Designing a nanobody against a Bacillota PTS EIIB type-4 domain-containing protein

Target sequence: MSTKIKLARIDKRLLHATVALNWNQFIDADNVLIVDPDYVNDPFIADVMQLCLPKTMKVKIFSIEQFLEYINEGRNIKAMVIFPNLSVACDAVKAGFRTKEIQMPYPASRMMIKSLSDYFSEEDIEKIRYIQSQGIRMFFQTAPFDNKDYSIFKK

Starting nanobody: QVQLQESGGGLVQAGGSLRLSCAASGYVEHFELMGWYRQAPGKEREFVAAIEIGLTIYYADSVKGRFTISRDNAKNTVYLQMNSLKPEDTAVYYCAARTDDPKPRTYWGQGTQVTVSS

The site centres on a target helix bearing F44, I45, V48, L51 and C52. Binder L33, Y37, A50, A96, R98 and T106 surround target F44, binder F47 and Y58 lie further along the helix, and CDR3 reaches target loop residues Y39 and D42. Numbering is sequential along each chain rather than by an antibody scheme. All structures here are models, and the effects on binding are estimated from them without experimental testing. Each variant edits the baseline, the best nanobody so far.

1. Y58I is predicted to be neutral, and the baseline stays. In CDR2, tyrosine rests against target V48 and C52, whereas isoleucine meets L51 and C52. One hydrophobic contact with the helix apparently substitutes for another.

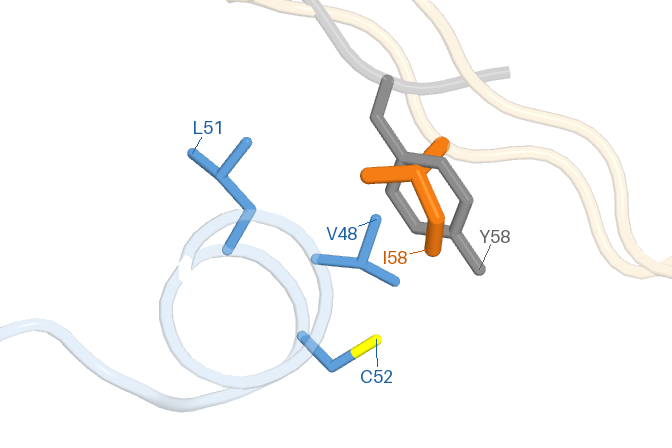
Y58I beside target V48, L51 and C52, with the old side chain gray, the new orange and target residues blue. Only one of the repeated predictions is pictured each time, with dashes for its possible hydrogen bonds; some don't hold up in repeat predictions, and the text doesn't count them.

2. D100L+D101E+P104R is expected to enhance affinity and becomes the baseline. Neither CDR3 aspartate had a lasting partner, but L100 now lies against target R13 and E101 pairs with target K12. R104 keeps proline's contact with target Y39, reaches P84 and forms salt bridges to D36 and D38. Better charge matching plausibly helps, though no single edit can take the credit.

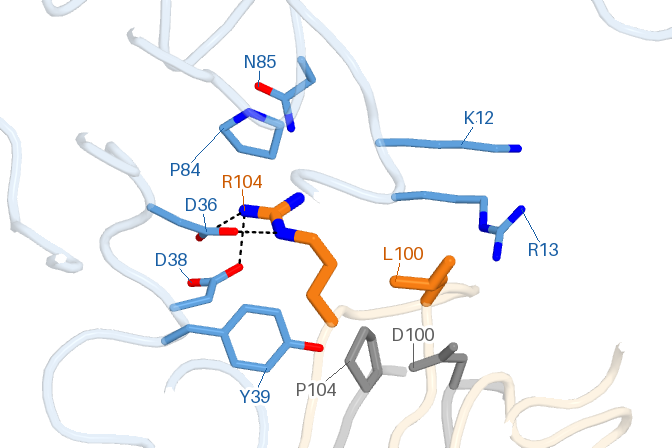
P104R and D100L near target R13, D36, D38 and Y39.

3. With A50G+L100Y+R104K, the modelled interface deteriorates, and the edits are dropped. Glycine in CDR2 lacks the methyl that touched target F44, and Y100 gives up target R13 to graze K12. K104 still pairs with target D36 but loses D38 and P84, suggesting that lysine cannot replace arginine's broad guanidinium group.

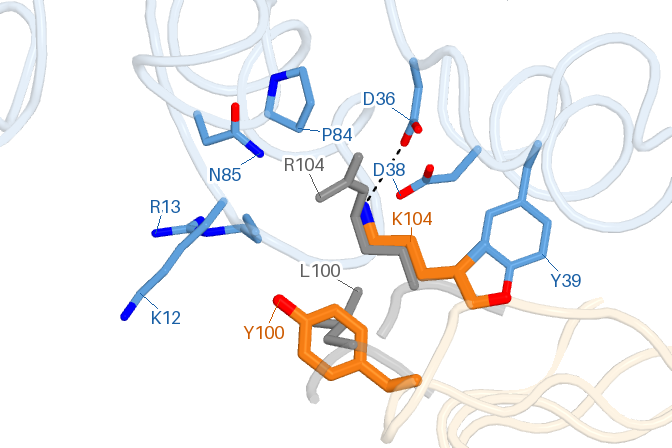
R104K and L100Y near target K12, R13, D36 and D38.

4. A50I is predicted to be strongly deleterious and is rejected. Alanine sits against target F44, while the isoleucine variant has no reliable placement on the target. The likely cause is too little room for a branched side chain beside that ring.

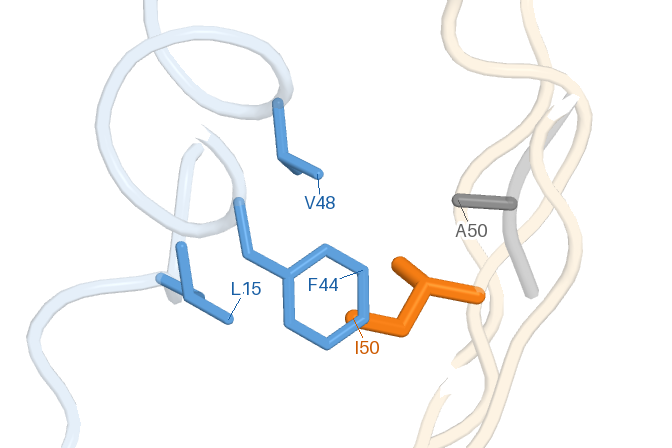
A50I with target L15, F44 and V48.

5. R98A+K103E is predicted to be beneficial and is carried forward. In CDR3, R98 lay across target Y39, F44 and I45, of which alanine keeps only F44. Position 103 has no persistent contact either way. Elsewhere, binder E32 loses its salt bridge to target R13, but binder E32 and L100 gain target L14, and binder E52 gains target L15. Less bulk or less positive charge may let the binder settle against this loop.

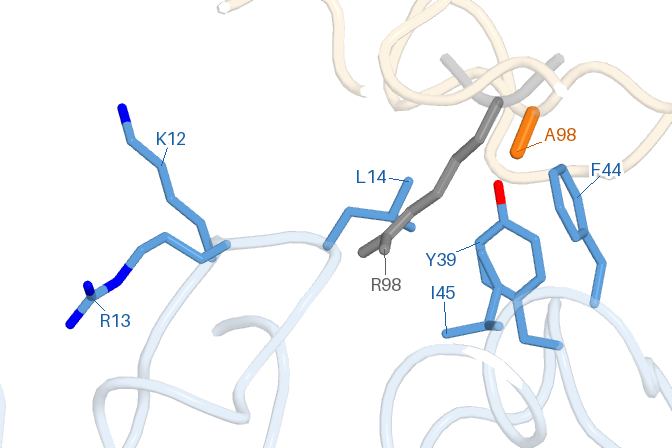
R98A among target L14, Y39, F44 and I45.

6. G35F+R105I is expected to reduce affinity sharply and is discarded. G35 in CDR1 only brushes target F44, and R105 in CDR3 makes a backbone hydrogen bond with target Y39. The variant yields no trustworthy complex, so crowding by the new phenylalanine is only a guess.

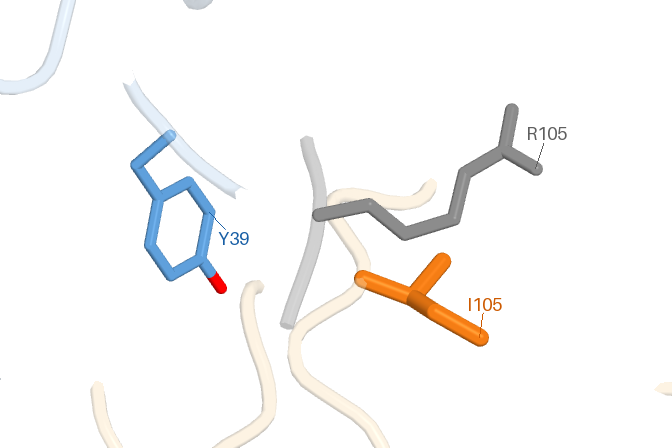
R105I beside target Y39.

7. T99D+P102R+R104P is predicted to be harmful, so the baseline stands. D99 preserves the backbone hydrogen bond to target Y39, and position 102 remains without a partner. Restoring proline at 104 retains packing against target D38 and Y39 but sacrifices the D36 and D38 salt bridges and the P84 contact, probably the main cost.

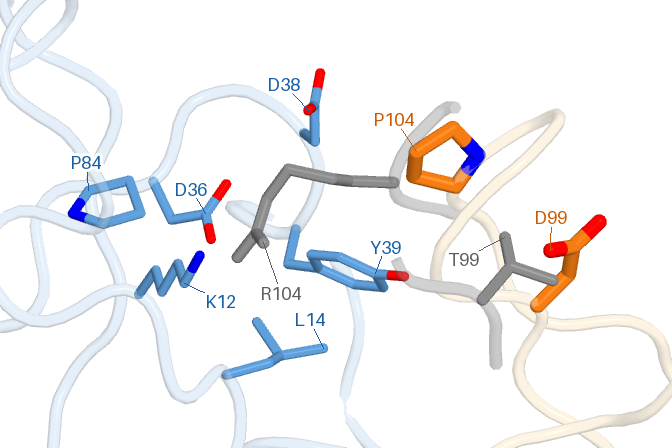
R104P and T99D near target D36, D38, Y39 and P84.

8. The modelled interface deteriorates badly with A98P+R104W, which is not kept. P98 extends alanine's contact with target F44 to L14, Y39 and I45. W104 touches target H16, D36, D38 and Y39, but cannot offset the aspartates' charge as arginine did. Wider packing apparently fails to compensate, and proline may also strain CDR3.

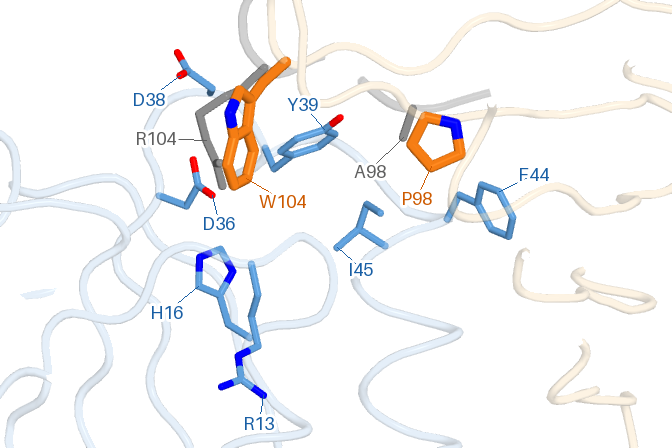
R104W and A98P near target H16, D36, D38, Y39 and F44.

9. G35D+Y58F+T106D is predicted to be highly deleterious and is set aside. No dependable binding geometry emerges to explain why. Chemically, G35D could bury a charge beside target F44, and T106D puts a carboxylate where threonine hydrogen-bonded to acidic target D42. Y58F removes only the hydroxyl from a ring touching target L15, V48 and C52.

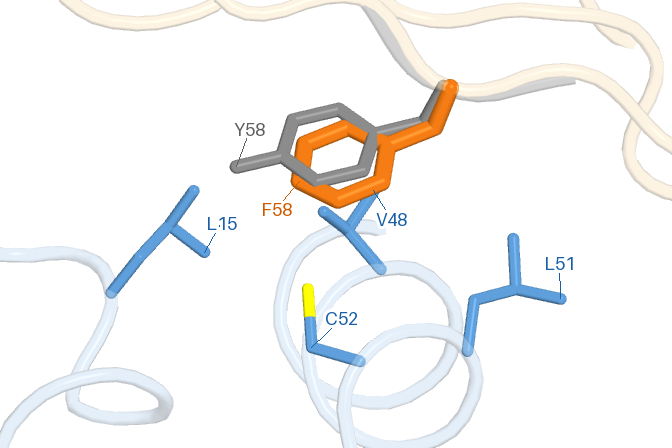
Y58F, overlaid on the baseline's pose, with target L15, V48, L51 and C52.

10. With E52W, the modelled interface improves, giving a new baseline. The CDR2 glutamate touched target L15, whereas tryptophan covers H16, V48 and M49. A broad indole seems better suited than a carboxylate to this largely nonpolar patch. Some packing is lost elsewhere, but binder W108 gains target F44 and binder E101 pairs again with target K12.

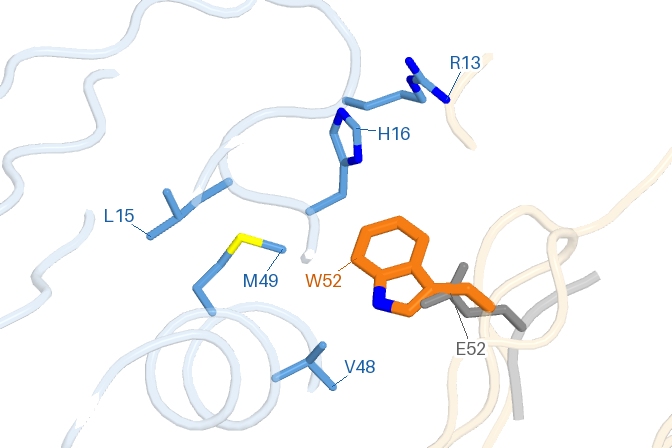
E52W with target L15, H16, V48 and M49.

11. E29T is predicted to be harmless, but offers no advantage and is not adopted. Neither side chain at this CDR1 position engages the target consistently, which fits the result.

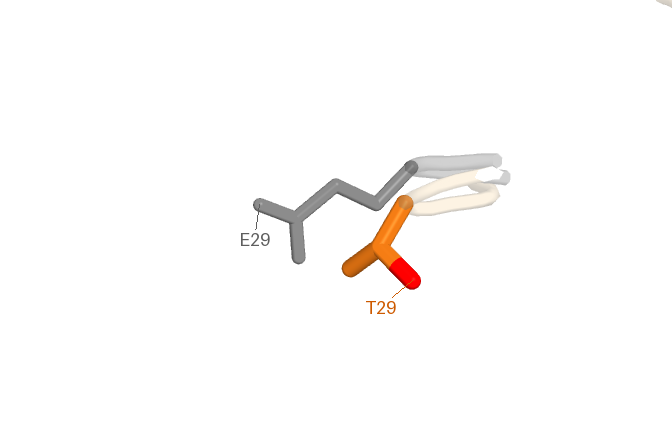
E29T, with no target residue near enough to show.

12. T99D+L100M+R104L is expected to reduce affinity greatly and is rejected. M100 trades leucine's contacts with target R13 and Y39 for K12, L15 and H16. The backbone hydrogen bond to target Y39 disappears at binder position 99 and appears at 104. L104 touches target Y39 and I45 but cannot form salt bridges with D36 and D38, again a plausible liability.

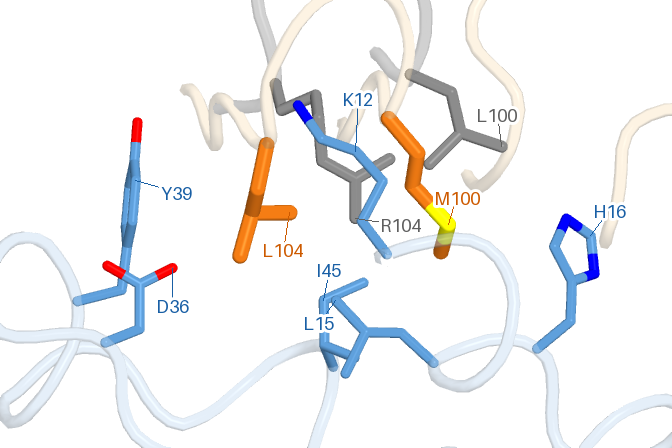
R104L and L100M, with the baseline overlaid on the new pose, near target K12, H16, D36 and Y39.

13. L33F+E101R+T106A is predicted to be very harmful, leaving the baseline unchanged. The variant cannot be placed with confidence, and each edit is suspect. F33 adds bulk in CDR1 where leucine fitted against target F44 and V48, R101 reverses the charge that paired with target K12, and A106 lacks threonine's hydroxyl for bonding to target D42.

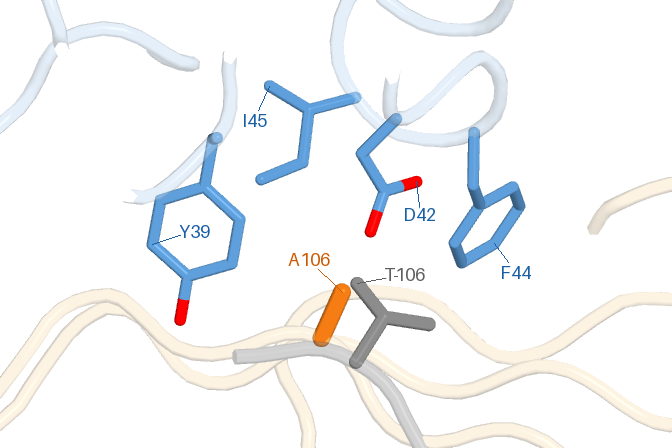
T106A near target Y39, D42, F44 and I45.

14. T99M+T106Y makes the modelled interface deteriorate markedly and is dropped. M99 loses the backbone hydrogen bond to target Y39. Y106 spreads over target Y39, D42 and I45, giving up threonine's hydrogen bond to D42 and its contact with F44. Binder A50 also leaves target F44, so the larger residues may disturb the fit despite new hydrogen bonds elsewhere.

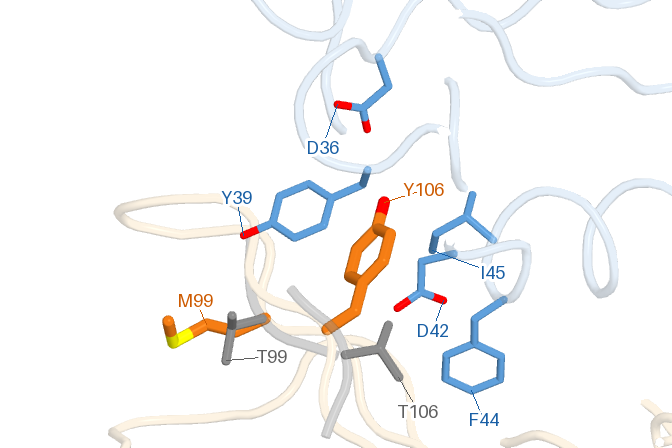
T106Y and T99M near target Y39, D42, F44 and I45.

15. I57T is expected to leave affinity essentially unchanged and is not retained. Unlike its CDR2 neighbour Y58, this position makes no stable contact with the target before or after.

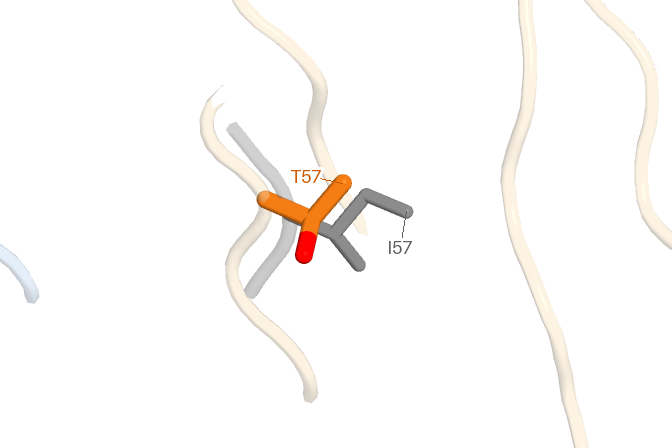
I57T, with no target residue within drawing range.

16. Y58N+T99A is predicted to be deleterious, and the baseline holds. Tyrosine covered target V48, L51 and C52, while the smaller, polar asparagine only skims V48 and C52. A99 keeps the backbone hydrogen bond to target Y39, making lost helix packing the likelier cause, although binder L100 also loses target Y39.

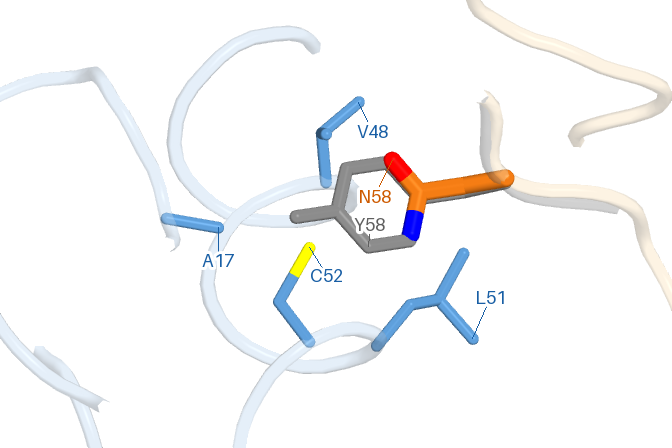
Y58N with target A17, V48, L51 and C52.

The best design is variant 10, carrying E52W+R98A+D100L+D101E+K103E+P104R. It is predicted to bind far better than the starting nanobody, with moderate confidence in the modelled interface.

Final nanobody: QVQLQESGGGLVQAGGSLRLSCAASGYVEHFELMGWYRQAPGKEREFVAAIWIGLTIYYADSVKGRFTISRDNAKNTVYLQMNSLKPEDTAVYYCAAATLEPERRTYWGQGTQVTVSS

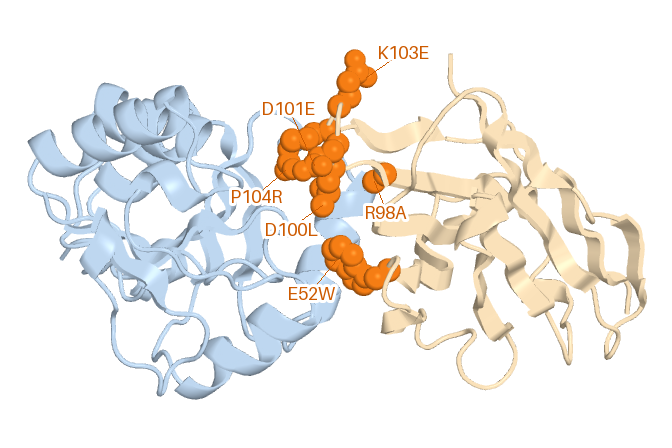
The final complex, with the target pale blue, the binder pale orange and the changed side chains as orange spheres.

The predictions favor a snug enclosure for target F44, built from binder L33, Y37, A50, A96, A98, T106 and W108. Along the helix they favor tryptophan at binder position 52, the only gain traced to a single edit, and a sizeable hydrophobic residue at 58, where tyrosine and isoleucine both serve.

At the target loops, they favor matched polar partners: binder R104 for target D36 and D38, binder E101 for target K12, binder T106 for target D42, and backbone hydrogen bonds between CDR3 and target Y39. These preferences rest on combined edits, though every variant replacing R104 is predicted to bind worse.

The clearest thing to avoid is added bulk at binder position 50. Less certainly, the models disfavor enlarging binder G35, replacing T106, putting a small polar residue at 58, or trading the salt bridges of R104 for nonpolar packing.